# Tuning a minibinder against an exportin-1/importin-beta-like domain

The target is an exportin-1/importin-beta-like domain-containing protein from Galliformes.

Target sequence: MFLQENSQNAPLVHATLETLLRFLNWIPLGYIFETKLISTLIYKFLNVPMFRNVSLKCLTEIAGVSVSQYEEQFVTLFTLTMMQLKQVMFY

Starting binder: DDEESEEELAALKAQFKAANELLEEREERAEEDGDDESEEELRKAMVAAAEASMNVARAEIEQASDEEDDEEVEMYTNLLEFFAVLAKRVFARR

The two are predicted to dock like this:
């Protein structure tokens, strides 16, 4: 599947995440909150040291979006990110 | 500036662990009860967890800087920014 190819191209994945970071302010909110983008950042990319910093920056920008329409998704963002970061903070 | 950094870091990590355990408990209660009181307790737990996380991140930045570990400094700096934004967002009232 396409995910196997993406893991072989770590520099390409990192560049894609940097591009996502630059365009987050232009992306319609539905593509951010109504897709698997947030869960992919948290579960797939945040756990990989190479992608962690750029993924944190993306999640930081998403957390800064001040629209009440997606408040439930914000709570999900917070709790899932905390669960994934426990390992780093316990060390 | 001579601080008891290792013992202080351990205490901060213990506070972080306690705040996260409380957060998990309050998430369950909010899901089960779904009333205004349980949601407010959840928001308080979220603020406490974010503040505890920032305290650990600040201490880790200081230790990583002393060890000249630039990669760790960058990671914890990004974590500090993330939790600062989250805490600010969570302070917003209903």
């Amino acid at each position: 599947m396409f995910l196997q190819e993406n893991s072989q191209n770590a520099p390409l994945v990192h560049a894609t995440l940097e591009t996502l970071l630059r365009f987050l302010n232009w992306i319609p909110l539905g593509y951010i909150f109504e897709t698997k983008l947030i869960s992919t950042l948290i579960y797939k990319f945040l756990n990989v040291p190479m992608f962690r910093n750029v993924s944190l920056k993306c999640l930081t920008e998403i957390a800064g979006v001040s629209v009440s329409q997606y408040e439930e998704q914000f709570v999900t963002l917070f709790t899932l990110t905390m669960m994934q970061l426990k390992q780093v903070m316990f060390y | 500036d001579d601080e008891e950094s290792e013992e202080e870091l351990a205490a901060l990590k213990a506070q972080f662990k306690a705040a996260n355990e409380l957060l998990e408990e309050r998430e369950e209660r909010a899901e089960e009860d779904g009333d205004d009181e349980s949601e407010e307790e959840l928001r308080k737990a979220m603020v406490a967890a974010a503040e505890a996380s920032m305290n650990v991140a600040r201490a880790e930045i200081e230790q990583a800087s002393d060890e000249e570990d630039d990669e760790e400094v960058e990671m914890y700096t990004n974590l500090l920014e993330f939790f600062a934004v989250l805490a600010k967002r969570v302070f917003a009232r209903r």

Every structure and outcome here is a computer prediction of the interface, not a measurement.

## 1. Y76→L/L86→E

The predicted interaction suffers badly with Y76→L/L86→E, and no reliable complex emerges. Binder Y76 only grazes the target, but L86 sits against target A63, F74 and F78. Putting a charge in that greasy patch is the likelier culprit, though the swaps are not separated.

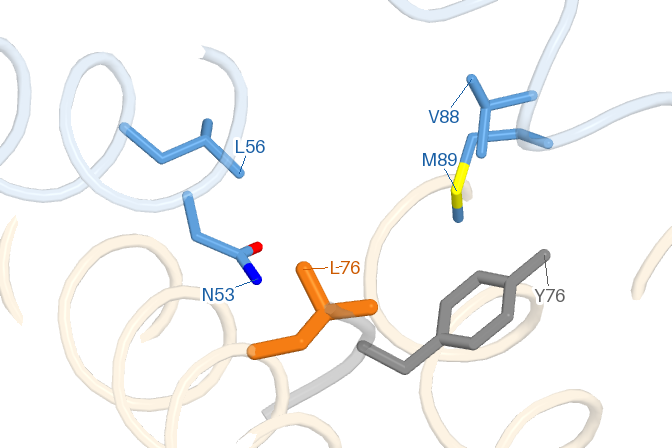
Y76→L, overlaid on the earlier pose near target N53, L56, V88 and M89, with the old side chain gray, the new one orange and target residues blue. Dashes in these pictures mark polar contacts in a single prediction; some don't hold up in repeat predictions, and the text doesn't count them.

## 2. M46→S/E74→L/Y76→F

The M46→S/E74→L/Y76→F mutant is a worse predicted binder than the current lead, and its placement is uncertain. In the lead, M46 on helix 2 covers target F78, and E74 on helix 3 meets target N53. Small, polar serine may leave the F78 ring exposed.

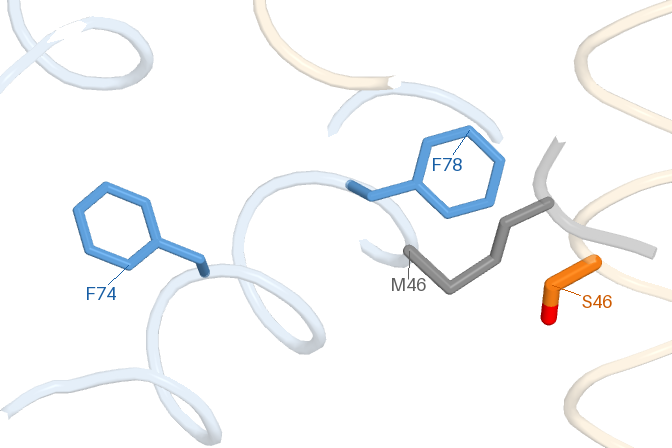
M46→S beside target F74 and F78.

## 3. K13→S/F16→I

In silico, K13→S/F16→I should lower affinity, and it yields no trustworthy pose. Both original helix 1 residues touch target F90, with F16 also spanning M82, K86 and M89. The shorter replacements may not reach across this surface.

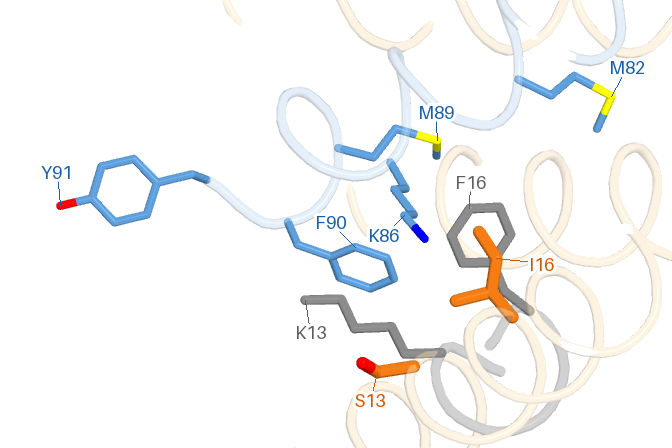
K13→S/F16→I near target M82, K86, M89 and F90.

## 4. A57→R/F82→V

Next is A57→R/F82→V, which diminishes predicted binding and leaves the docking unresolved. In the lead, A57 skims target M89, while F82 rests on target L59, T60 and T81. Arginine could crowd the first site, or valine could underfill the second.

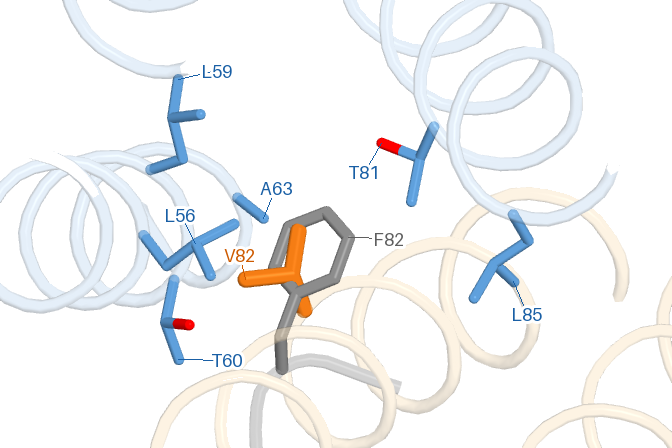
F82→V among target L56, L59, T60 and T81.

## 5. F16→L/E81→Q

The modelled interaction is essentially unaffected by F16→L/E81→Q. Leucine keeps target M89 and F90 but gives up M82 and K86, so the aromatic ring seems dispensable here. Binder position 81 only brushes target T60, charged or not.

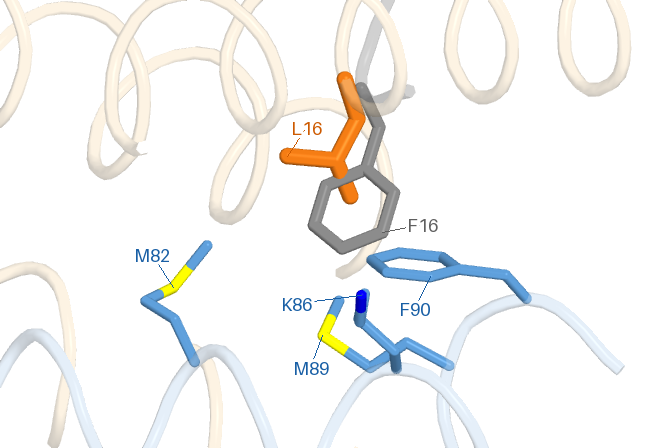
F16→L facing target M82, K86, M89 and F90.

## 6. Y76→N

The Y76→N mutant is predicted to bind about as well as the current lead. Tyrosine's faint contact with target V88 and M89 disappears at no apparent cost. That strengthens the suspicion that L86→E caused the damage in mutant 1.

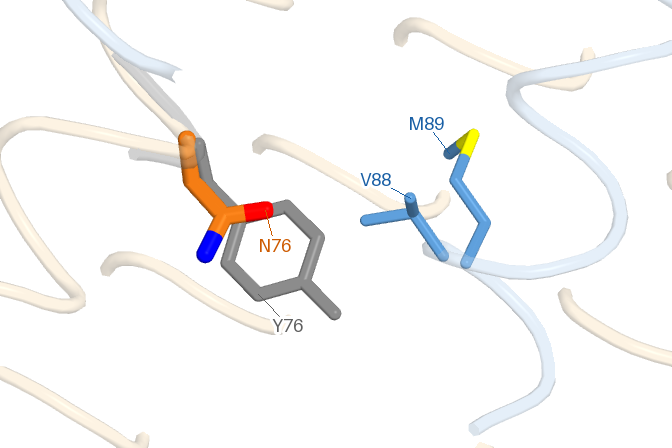
Y76→N near target V88 and M89.

## 7. S53→G

In silico, S53→G should raise affinity greatly, and it becomes the current lead. The helix 2 serine only skims target M82 and M89, and glycine makes no lasting contact. Elsewhere, binder F82 gains target L56 and L77 and binder F83 gains F90, while F16 loses target K86 and L86 loses A63.

Glycine usually destabilizes a helix, but removing a small polar side chain here may let the surrounding hydrophobic surfaces settle together better.

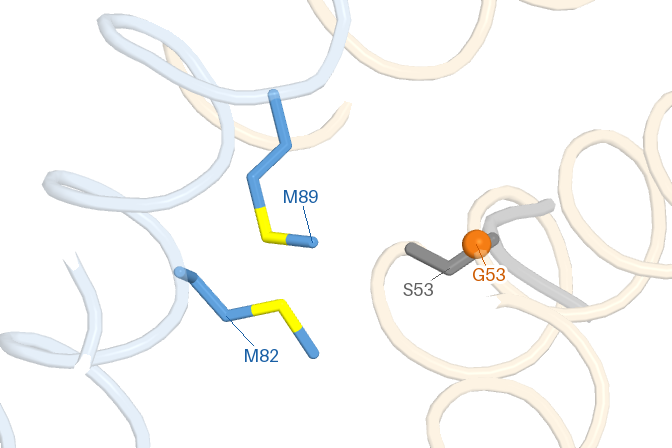
S53→G opposite target M82 and M89.

## 8. V56→N/R89→I

With V56→N/R89→I, computed binding is diminished. Binder R89 forms a salt bridge with target E71 and hydrogen bonds to the backbone of A63 and V65. Isoleucine can do neither, though it still touches target S66 and F74. Binder position 56 also turns polar and trades target F90 for M89, so either swap could contribute.

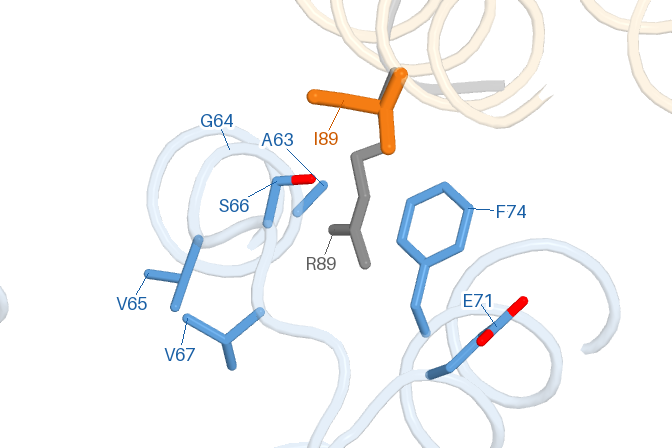
R89→I near target A63, V65, S66, E71 and F74.

## 9. K17→R/F82→L

The predicted interaction benefits from K17→R/F82→L, and both swaps carry forward. Where lysine only touches target Y91, arginine also reaches K86 and hydrogen bonds to the backbone of F90 and Y91. Binder L82 keeps target L59 and T60 but sheds L56, L77 and T81. The new hydrogen bonds are a plausible source of the gain, though neither swap is tested alone.

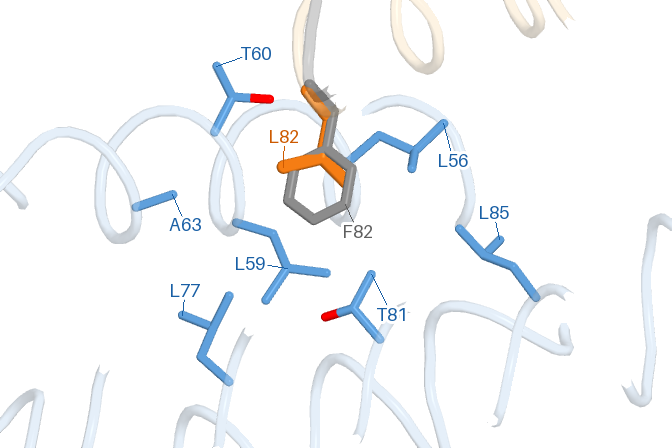
F82→L among target L56, L59, T60, L77 and T81.

## 10. E60→K/F83→M

The E60→K/F83→M mutant is about as good a binder as the current lead in the model. Binder position 60 stays clear of the target. Methionine at 83 holds target L85 while losing M82 and F90, suggesting that a flexible hydrophobic chain can stand in for the ring.

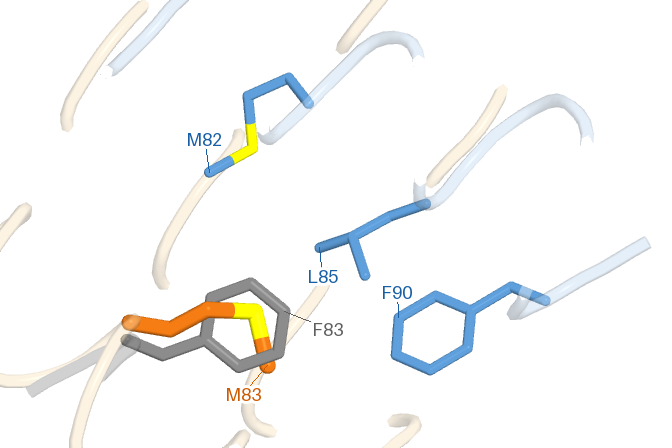
F83→M beside target M82, L85 and F90.

## 11. F16→L/E81→T

F16→L/E81→T should leave predicted affinity about where it is. Leucine shifts from target M82, L85, K86 and F90 to M89 and Y91, while threonine stays marginal at target T60. Binder E24 loses its salt bridge to target K86, perhaps offset by a new hydrogen bond from binder N20 to Y91.

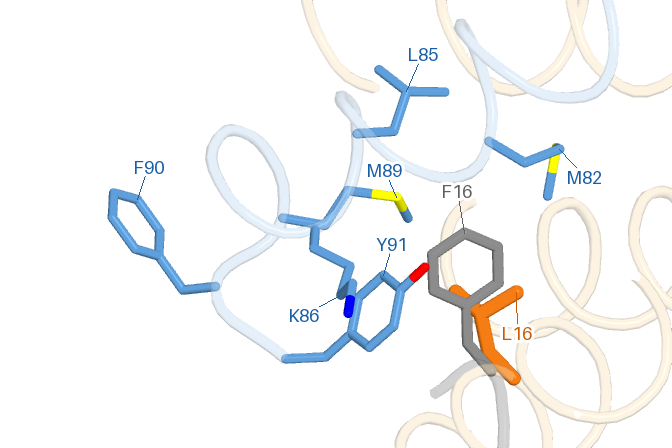
F16→L near target M82, L85, K86, M89, F90 and Y91.

## 12. F16→L/A49→Y

Here the pair is F16→L/A49→Y, and predicted binding is diminished. Leucine touches target M89 and F90. Tyrosine reaches target F78 and M82, but binder N20 and L23 both lose M82. Since F16→L is tolerated in earlier mutants, the bulky tyrosine may be displacing useful helix 1 contacts.

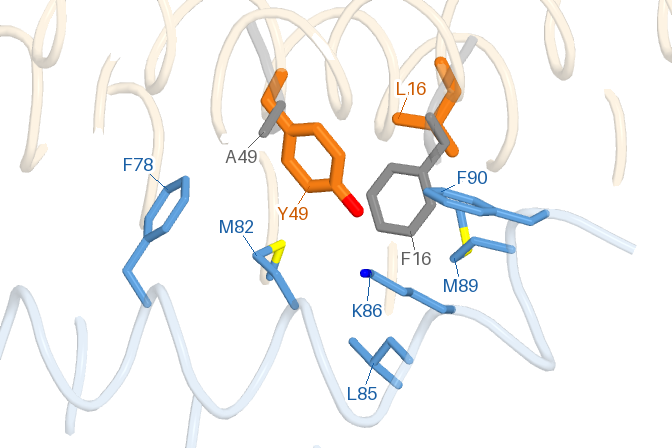
F16→L/A49→Y near target F78, M82, M89 and F90.

## 13. F16→L/R17→W/E74→D

The computed interaction suffers with F16→L/R17→W/E74→D. Leucine touches only target M89, and aspartate hydrogen bonds to target N53. Tryptophan lies against target K86 and F90 but lacks arginine's backbone hydrogen bonds, and binder E24 loses its salt bridge. This fits a useful role for R17 without isolating it.

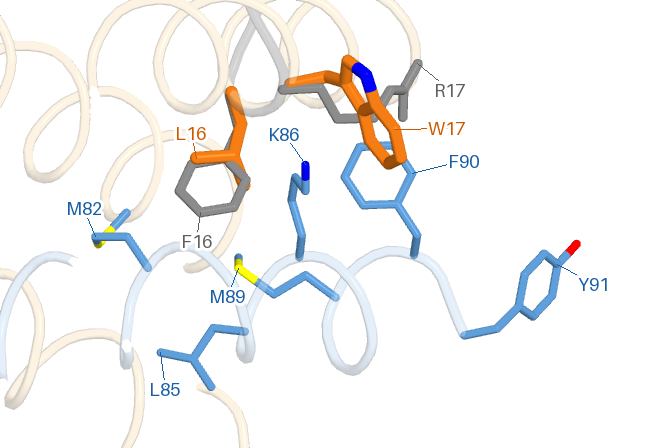
F16→L/R17→W near target K86, M89, F90 and Y91.

## 14. M46→V

The M46→V mutant is a far worse predicted binder than the current lead. Methionine stretches to target V75 and F78, whereas short, branched valine just grazes T79. Binder L23 also loses F78, and F16 loses target M82 and L85. Reach appears to matter at position 46, consistent with serine in mutant 2.

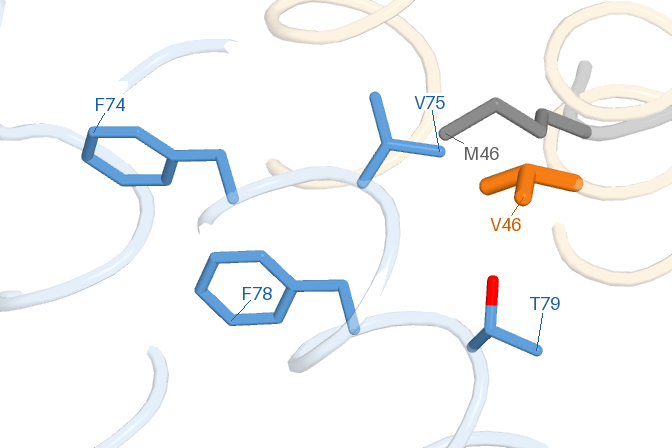
M46→V near target F74, V75, F78 and T79.

## 15. F16→Y/M46→F

In silico, F16→Y/M46→F should not appreciably alter affinity. Unlike valine, phenylalanine keeps target V75 and F78, and it adds M82. Tyrosine hydrogen bonds to the backbone of target M82. Binder L23 loses F78 and M82, however, which may cancel those gains.

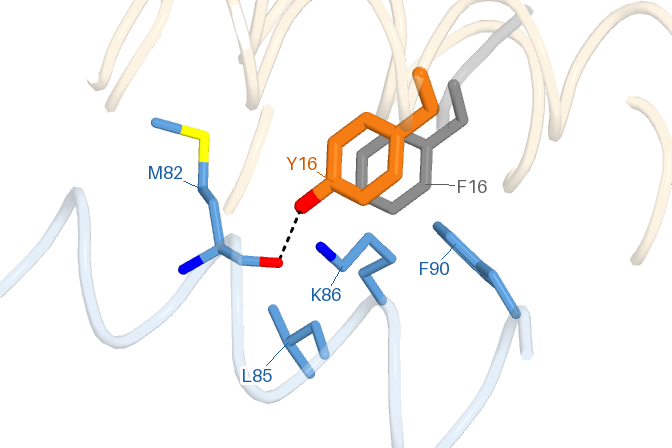
F16→Y beside target M82, L85, K86 and F90.

## 16. E60→K

Now E60→K is examined alone, and predicted binding is essentially unaffected. Neither side chain holds a contact with the target, which probably explains why reversing the charge matters so little.

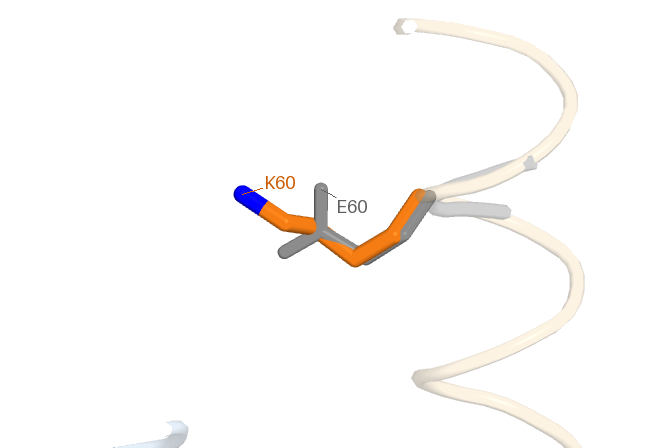
E60→K, with no target residue close enough to draw.

## 17. F83→Y

The modelled interaction suffers heavily with F83→Y. Tyrosine retains target M82 and L85 but loses F90, and binder A50, V56 and M75 also lose contacts. Methionine gives up F90 harmlessly in mutant 10, so that loss is not enough of an explanation. More likely, the added hydroxyl is too polar or bulky for this hydrophobic site.

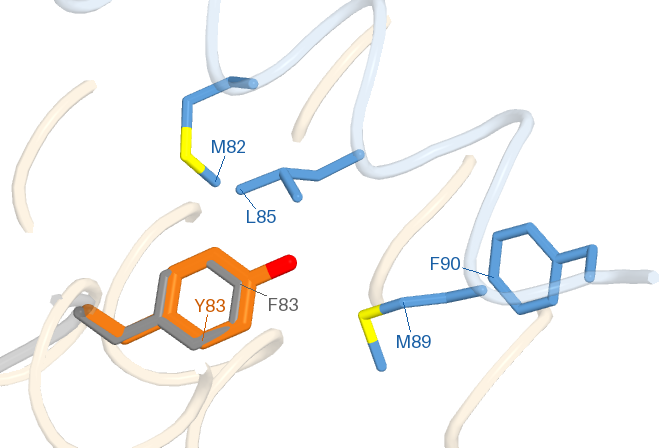
F83→Y among target M82, L85, M89 and F90.

## 18. E24→D

The E24→D mutant is expected to bind about as well as the current lead. Aspartate is one carbon shorter but still forms the salt bridge with target K86, so either acid seems to serve.

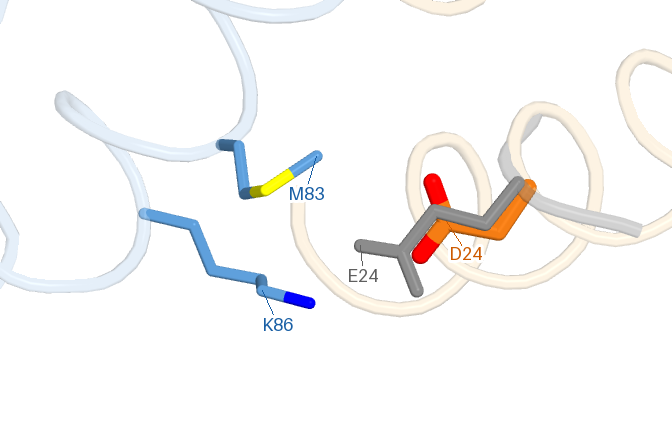
E24→D near target M83 and K86.

## 19. L42→F/A48→E/Y76→F

In silico, L42→F/A48→E/Y76→F should raise affinity, and all three swaps are kept. Binder F42 reaches target V75 and T79, where leucine has no stable contact. E48 stays off the interface, and F76 touches target F90 just as tyrosine does in the lead. The wider hydrophobic footprint at 42 is the most obvious explanation, but it is not isolated.

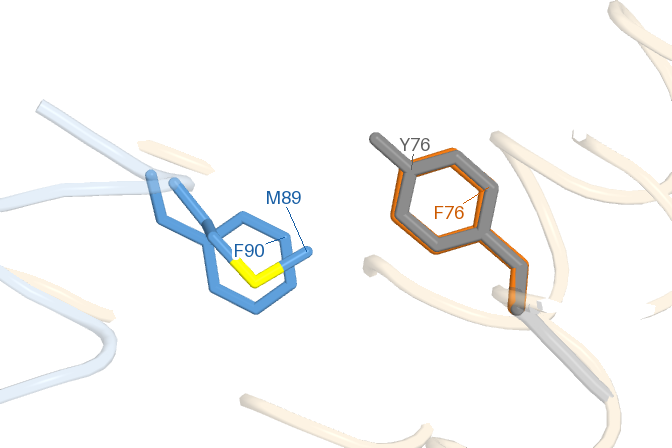
Y76→F beside target M89 and F90.

## What this target wants

The best design is mutant 19, which carries K17→R/L42→F/A48→E/S53→G/Y76→F/F82→L and is predicted to bind far better than the start.

Final binder: DDEESEEELAALKAQFRAANELLEEREERAEEDGDDESEEEFRKAMVEAAEAGMNVARAEIEQASDEEDDEEVEMFTNLLELFAVLAKRVFARR

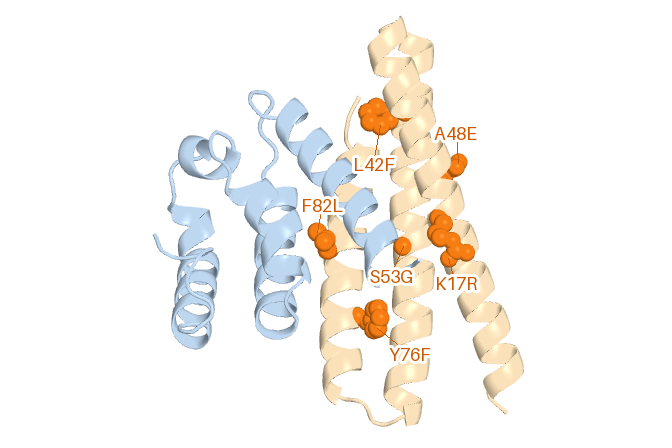
The final complex, with the target pale blue, the binder pale orange and side chains changed from the start as orange spheres.

The predictions favor hydrophobic cover along the target's helical face. Binder L79, L82, F83, L86 and V90 line the stretch formed by target L56, L59, F74, F78, M82 and L85, while F16 and F42 extend the cover toward F90 and V75. Position 46 wants a long hydrophobic side chain that reaches target F78, position 83 takes phenylalanine or methionine, and position 53 does much better with glycine than serine.

Around the edges, the favored design uses polar anchors: R17 to the backbone of target F90 and Y91, R89 to target E71 and nearby backbone, N78 to target N53, and an acid at 24 for target K86. Binder positions 60 and 81 appear forgiving.

The clearest swaps to avoid are valine at 46 and tyrosine at 83. On evidence from combined swaps only, the predictions also disfavor a charge at 86, bulk at 49, and replacing the arginine at 17 or 89 with a hydrophobic residue.